# Shaping an antibody against a DUF2922 protein

The starting design is an antibody Fv, a pair of heavy-chain and light-chain variable domains, set against a DUF2922 domain-containing protein from Bacillaceae. All structures and binding outcomes here are computed predictions, not lab measurements.

Target: MDKVLELYFITADEKTAKIQIEDPVEPVDEAKVRAAMNEMIASQAFKNSAGPYVSAKEARLVATTKTTYLF

Starting design: VH: QVQLQQSGAELMKPGASVKISCKATGYPSTHSISEWVKQRPGHGLEWIGEIELDFSVKHYNEKFKGKATFTADKSSNTAYMQLSSLTSEDSAVYYCARVEFDDGIRRFYWGQGTSVTVSS VL: DIKMTQSPSSMYASLGERVTITCKASQDIGNNLNWFQQKPGKSPKTLIYRADYLADGVPSRFSGSGSGQDYSLTISSLEYEDMGIYYCLQFFTNPNTFGSGTKLEIK

Co-folded model of the target and the binder:
């Protein structure tokens, strides 16, 4: 099962930016994710054409299940 | 302290590709970024783009999309830039810089530069 | 893209003279600007972080000022070792953009 943790941030222009983390460590702890996202904002390492990431919007753990039918 | 070592000078033929390495030593802070800069003789500094090393988040100056490709090996603390389809316009000194973040300060540590010469 | 207009493109000054170099951004960059010095054949060296924070090991005759769109680098008393090319760099938005450079020569 492929899992991706998607981190969504609000940028300076009030739009959304996404960072993906493949194979996240489980179980995903909401408090630790929030702390990590706030640290990423405070670091000022993350920006795009609209400017720096300003706040955390949401995080999603996305799981993909594939079922194969062989004939 | 952070020290950067870039790969050596390259003499290339038109149409070839070259890959420049930039290895950092020292213990970097989290979320550091490797910046890439071009300088042709008689020209100023030109930002090519960057790669954030923790998540491999890449940003390219639009002028260099399709020309430059960034990769990194976090375990060896090495960033790479590949330049494709070389022409004489690509003859330049290429710098990498590592940007470390501390108390709201962006600390730049510069590599020594890599000279790329494309024969005419 | 944020355009950085750097002035002057070149200048001559005498030893001991006060020198000022400016960069104007095409929009407010919130002090997200560094100043670099580059001597011939050498890599750039950071002089000023975040508009006005003097980098470690840089002589106190260097200072940075400004806010919003307008920024300045000042050398209070020029010395021979200060010859070189000076660049500003904004890092508020991607792409990061350099000023065109100011070549400083001593009479």
């Amino acid at each position: 099962m492929d899992k991706v943790l998607e981190l969504y941030f609000i940028t300076a222009d009030e739009k959304t930016a996404k960072i993906q983390i493949e194979d996240p460590v489980e179980p995903v702890d909401e408090a630790k994710v929030r702390a990590a996202m706030n640290e990423m904002i405070a670091s000022q390492a993350f920006k795009n054409s609209a400017g720096p990431y300003v706040s955390a919007k949401e995080a999603r753990l996305v799981a993909t299940t594939k079922t194969t039918y062989l004939f | 302290q952070v020290q950067l070592q870039q790969s050596g000078a390259e003499l290339m033929k038109p149409g070839a590709s070259v890959k420049i390495s930039c290895k950092a030593t020292g213990y970097p802070s989290t979320h550091s970024i490797s910046e890439w800069v071009k300088q042709r003789p008689g020209h100023g500094l030109e930002w090519i783009g960057e790669i954030e090393l923790d998540f491999s988040v890449k940003h390219y100056n639009e002028k260099f999309k399709g020309k430059a490709t960034f990769t990194a090996d976090k375990s060896s603390n090495t960033a790479y830039m590949q330049l494709s389809s070389l022409t004489s316009e690509d003859s330049a000194v290429y710098y990498c810089a590592r940007v470390e973040f501390d108390d709201g300060i962006r600390r730049f540590y510069w590599g020594q530069g890599t000279s790329v010469t494309v024969s005419s | 893209d944020i355009k950085m207009t750097q002035s002057p493109s070149s200048m001559y000054a005498s030893l001991g003279e006060r020198v000022t170099i400016t960069c104007k951004a095409s929009q407010d960059i919130g002090n997200n600007l560094n100043w670099f010095q580059q001597k011939p054949g050498k890599s750039p060296k950071t002089l000023i972080y975040r508009a006005d924070y003097l980098a470690d090991g840089v002589p106190s005759r260097f200072s940075g000022s400004g806010s919003g769109q307008d920024y300045s680098l000042t050398i209070s008393s020029l010395e021979y070792e200060d010859m070189g090319i000076y660049y500003c760099l904004q890092f508020f938005t991607n792409p990061n953009t350099f000023g065109s450079g100011t070549k400083l020569e001593i009479k």

Numbering runs sequentially along each chain, without an antibody scheme. The Fv sits over the target loop from Q44 to P52. Heavy-chain F55 and V57 cover a neighboring hydrophobic patch, formed by the target's I19, I21, M40 and F46, while light-chain CDR3 follows the loop from K47 onward. Each round makes two replacements in the running best.

## Round 1

Should heavy-chain V57->I + G104->N be adopted, the target is predicted to be held far more weakly. Heavy-chain V57 rests on the target's strand residue I19, and heavy-chain G104 grazes target Q44. The variant has no reliable pose, so contacts cannot say whether added bulk or lost glycine flexibility matters.

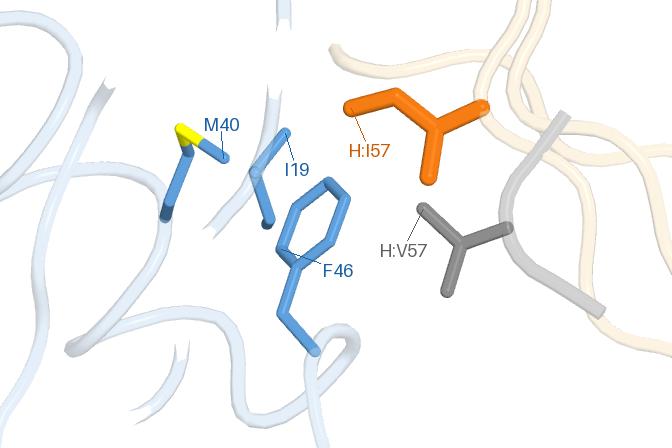
Heavy-chain V57->I, with the old side chain in gray, the new one in orange, and target I19, M40 and F46 in blue. The close-ups each come from a single predicted structure, whose polar contacts are dashed; a bond that most other predictions lack is treated as absent in the text.

## Round 2

Heavy-chain I33->P + E50->R likely disfavors complex formation, by a large computed margin. Beforehand, heavy-chain I33 lies against target A45 and heavy-chain E50 just reaches target K47; afterward, the Fv cannot be placed with confidence. Proline may distort CDR1, and arginine would bring a positive charge toward the lysine.

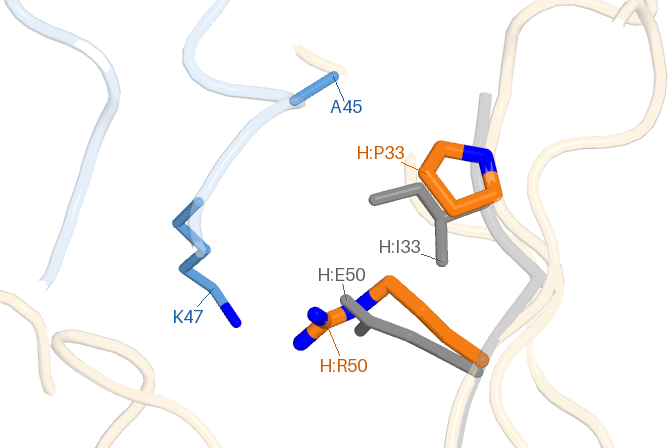
Heavy-chain I33->P + E50->R, laid onto the earlier pose beside target A45 and K47.

## Round 3

Computationally, the binder carrying heavy-chain G104->P + light-chain F92->I binds unfavorably compared with the running best. The proline gives up glycine's faint touch on target Q44, while isoleucine still meets target P52.

Elsewhere, target F46 loses heavy-chain H31 and F55 but gains heavy-chain V57, and target Q44 loses heavy-chain F101. New light-chain contacts with target K47 apparently do not compensate.

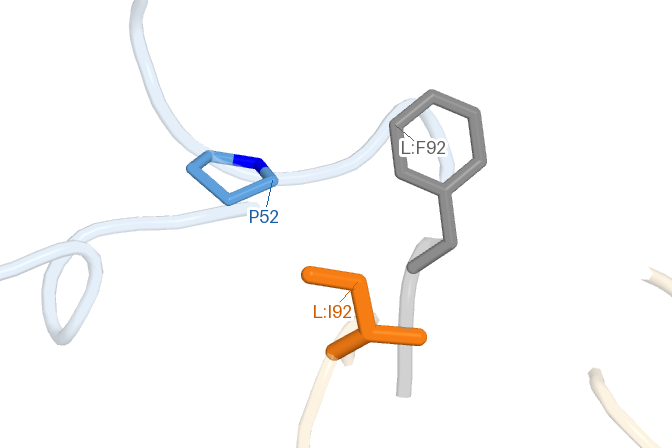
Light-chain F92->I beside target P52.

## Round 4

Assuming the binder acquires heavy-chain E50->D + light-chain F91->D, the complex is expected to be far less stable. Both original residues only skim target K47. Two aspartates near a lysine sound attractive, but no dependable pose emerges. The shorter heavy-chain acid may lack reach, or losing the light-chain ring may undermine packing within the Fv.

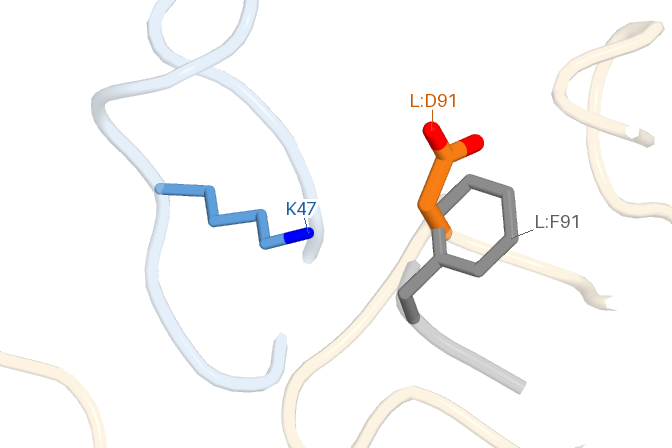
Light-chain F91->D beside target K47.

## Round 5

Heavy-chain R106->N + light-chain F92->E appears highly detrimental to predicted binding. Heavy-chain R106 sits close to target K47, so removing its charge could ease repulsion. However, the light-chain ring on target P52 becomes an acid, a poor partner for proline's nonpolar surface. With the variant's placement uncertain, neither effect can be traced.

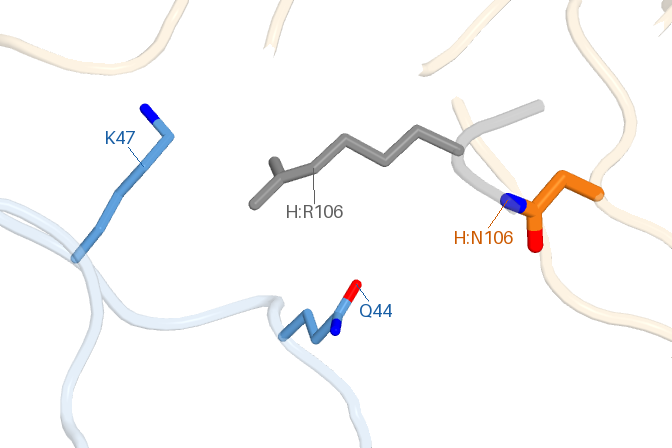
Heavy-chain R106->N, laid onto the earlier pose near target Q44 and K47.

## Round 6

The short version for heavy-chain F55->Y + light-chain T93->V: better predicted binding, and both are carried forward. The tyrosine keeps phenylalanine's contacts with target I21, M40 and F46 but leaves I19, while heavy-chain V57 picks up target F46. The light-chain valine lies against target S49, as threonine did.

Both replacements largely preserve shape. The gain may come from a better fit over the hydrophobic patch, though neither can claim it alone.

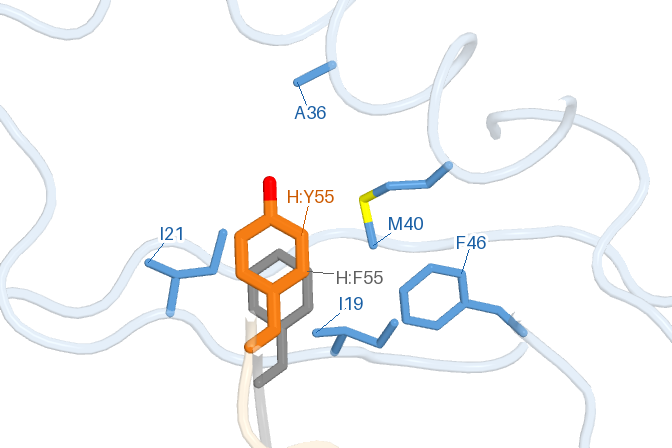
Heavy-chain F55->Y among target I19, I21, A36, M40 and F46.

## Round 7

Should heavy-chain H31->Y + light-chain N94->T be adopted, the target is expected to be held more weakly. In the running best, heavy-chain H31 hydrogen-bonds to the target's helix residue E39 and touches its S43 and F46. Tyrosine keeps all this and adds packing against target E39 and M40.

The light-chain threonine trades asparagine's hydrogen bonds to target K47 for packing, retains target N48 and bonds to the backbone of target S49. Heavy-chain H59 slips off target N48. These mixed changes do not clearly explain the setback.

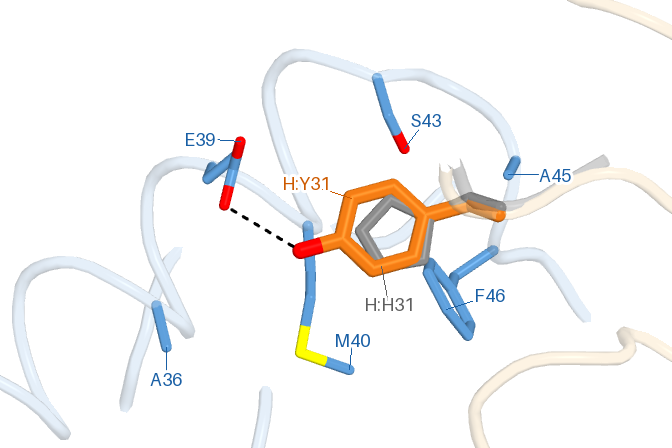
Heavy-chain H31->Y facing target E39, M40, S43 and F46.

## Round 8

Heavy-chain E52->D + light-chain F91->W is predicted to disfavor complex formation strongly. Locally, little changes: the acid still lies against target F46, and the ring still only brushes target K47. Yet heavy-chain H31 loses its hydrogen bond to target E39, and heavy-chain H59 loses both the target's K47 backbone and N48. A shorter acid or bulkier ring may shift how the Fv sits.

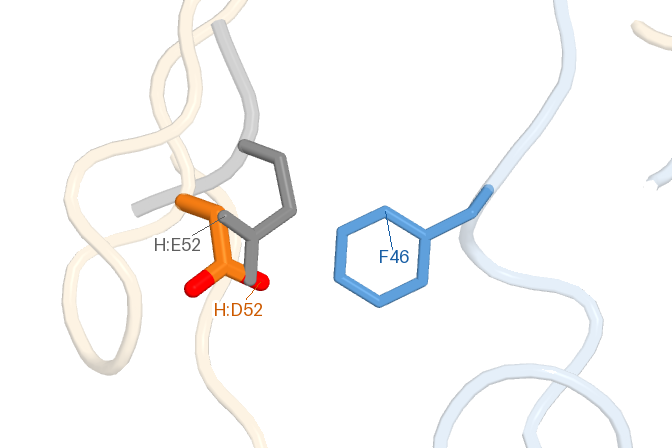
Heavy-chain E52->D beside target F46.

## Round 9

Computationally, the binder carrying heavy-chain H31->Y + light-chain V93->T binds less well than the running best. This time the tyrosine adds target M40 and A45 but loses histidine's hydrogen bond to target E39. The restored light-chain threonine touches target G51 as well as S49, and heavy-chain Y55 reaches target I19.

Broader contact again brings no benefit. Heavy-chain Y31 is the suspect shared with round 7, although it is not tested alone.

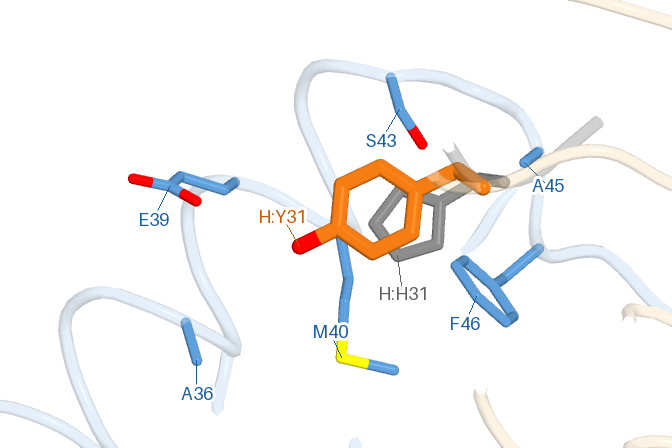
Heavy-chain H31->Y near target E39, M40, S43, A45 and F46.

## Round 10

Assuming the binder acquires light-chain F92->Y + N94->T, the complex is predicted to be more stable, so both join the running best. Tyrosine keeps an aromatic ring on target P52. Threonine again swaps hydrogen bonds to target K47 for packing, holds target N48 and bonds to the target's S49 backbone.

The same threonine is part of a losing pair in round 7, which suggests that its partner makes the difference.

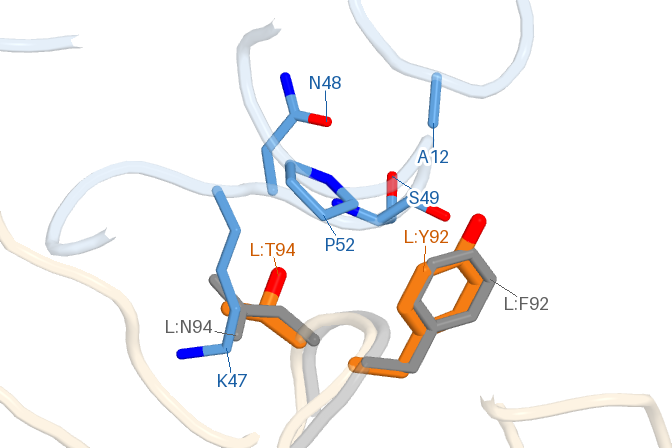
Light-chain F92->Y + N94->T with target A12, K47, N48, S49 and P52.

## Round 11

Heavy-chain H31->L + light-chain Y92->D appears very damaging to modelled binding. No trustworthy pose remains, but chemistry suggests two costs. Leucine's side chain cannot make histidine's hydrogen bond to target E39, and aspartate offers target P52 a small charged group in place of a broad ring.

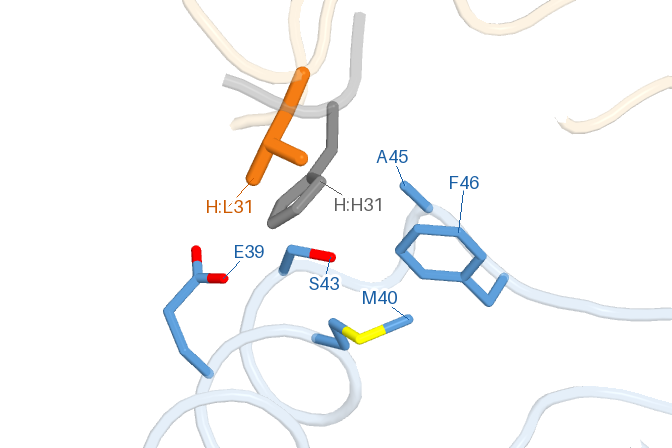
Heavy-chain H31->L, laid onto the earlier pose near target E39, S43 and F46.

## Round 12

The short version for heavy-chain Y55->N + H59->Y: much worse predicted binding. Heavy-chain Y55 covers target I21, M40 and F46, while heavy-chain H59 bonds to the target's K47 backbone and leans on its N48. The variant's position is unresolved. Asparagine is probably too small and polar for the patch, and the new tyrosine may be too long to keep the backbone bond.

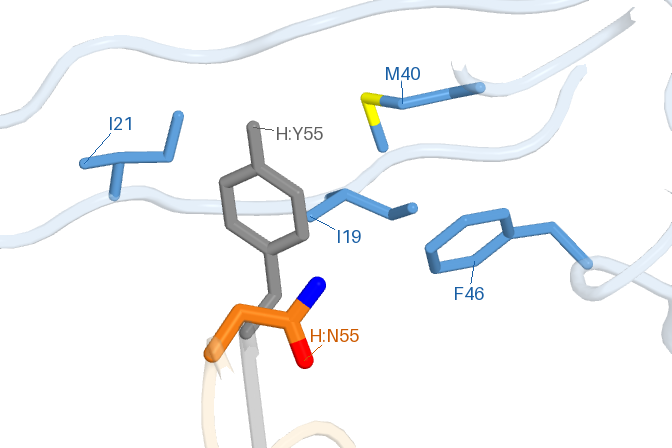
Heavy-chain Y55->N, laid onto the earlier pose among target I19, I21, M40 and F46.

## Round 13

Should light-chain Y92->M + N96->H be adopted, the predicted hold on the target is far weaker. Methionine still reaches target P52, but histidine only grazes target K47, where asparagine made a hydrogen bond. That lysine also loses the salt bridge it has with heavy-chain E50 in the running best. It gains a bond from the light-chain F91 backbone, which seems a poor exchange for two polar partners.

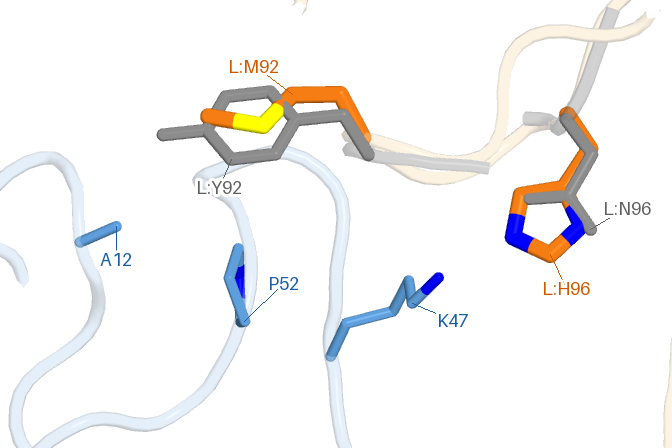
Light-chain Y92->M + N96->H with target A12, K47 and P52.

## Round 14

Heavy-chain T30->K + F101->L likely favors complex formation, by this prediction, and both are kept. The lysine, like threonine before it, hardly reaches target E39. The leucine retains target A45 but releases Q44, and heavy-chain H31 now also meets target A45.

Longer-range attraction between lysine and glutamate could help, as could a closer fit around the alanine. The pair does not separate these possibilities.

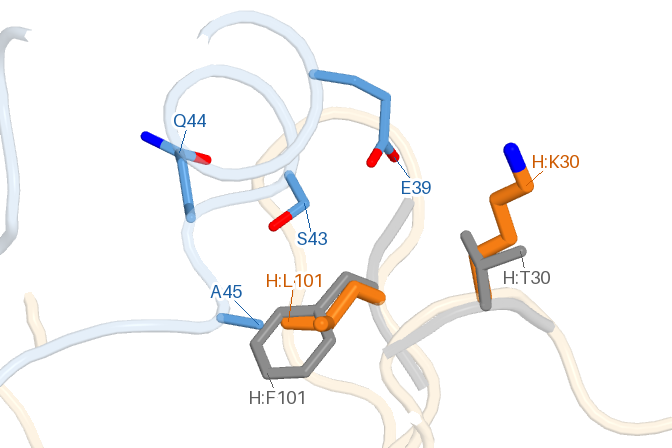
Heavy-chain T30->K + F101->L with target E39, S43, Q44 and A45.

## Round 15

Computationally, the binder carrying heavy-chain H31->M + light-chain T94->Q binds far less favorably than the running best. Heavy-chain H31 bonds to target E39 and nestles against its S43, A45 and F46, while light-chain T94 grips target K47 through S49. The variant yields no convincing pose. Methionine cannot donate histidine's hydrogen bond, and glutamine may be too long to sit so near the target backbone.

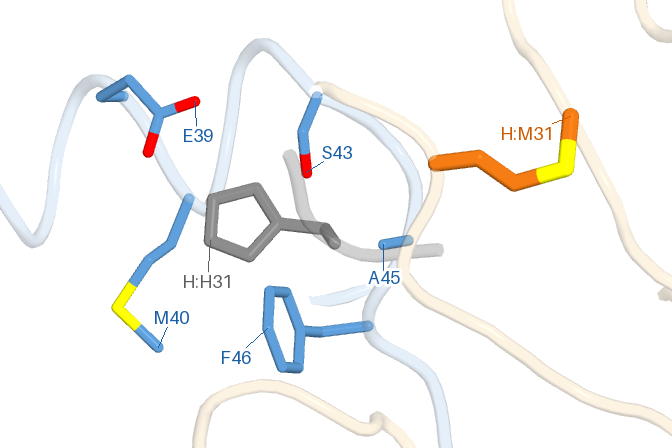
Heavy-chain H31->M, laid onto the earlier pose near target E39, S43, A45 and F46.

## The final design

The overall best comes from round 14 and is predicted to bind far better than the start, with a confidently modelled interface. It carries heavy-chain T30->K + F55->Y + F101->L and light-chain F92->Y + T93->V + N94->T.

Final design: VH: QVQLQQSGAELMKPGASVKISCKATGYPSKHSISEWVKQRPGHGLEWIGEIELDYSVKHYNEKFKGKATFTADKSSNTAYMQLSSLTSEDSAVYYCARVELDDGIRRFYWGQGTSVTVSS VL: DIKMTQSPSSMYASLGERVTITCKASQDIGNNLNWFQQKPGKSPKTLIYRADYLADGVPSRFSGSGSGQDYSLTISSLEYEDMGIYYCLQFYVTPNTFGSGTKLEIK

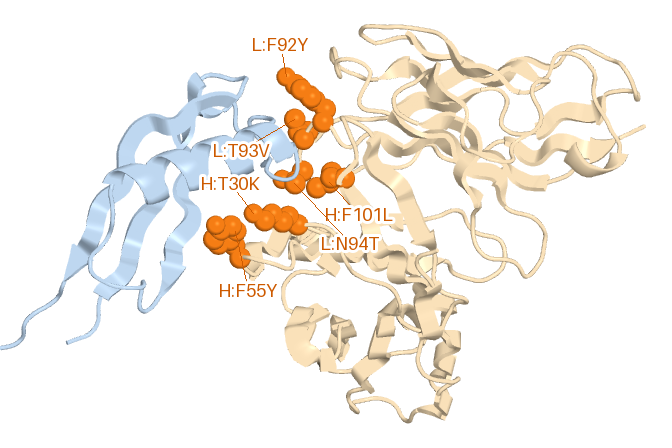
The final complex, with the target in pale blue, the binder in pale orange and side chains that differ from the start as orange spheres.

## What this target wants

Because replacements come in pairs, preferences at single positions are inferences. The predictions favor aromatic rings at two sites: heavy-chain 55, over target I21, M40 and F46, and light-chain 92, on target P52. Aliphatic side chains fill in around them, with heavy-chain V57 on target I19 and F46, heavy-chain I33 and L101 on target A45, and light-chain V93 on target S49.

They also favor precisely placed polar groups. Target K47 takes a salt bridge from heavy-chain E50, a hydrogen bond from light-chain N96 and another, to its backbone, from heavy-chain H59. Histidine at heavy-chain 31 suits target E39, and a compact threonine at light-chain 94 follows the target's N48 and S49 backbone.

The predictions argue against tyrosine, leucine or methionine at heavy-chain 31, acidic or aliphatic residues at light-chain 92, and a small polar residue at heavy-chain 55. Pairs that introduce proline, shorten heavy-chain E50 or E52, or replace light-chain F91 also fare poorly. The favored changes are modest ones that keep the hydrophobic patch covered and the polar partners of target E39 and K47 in place.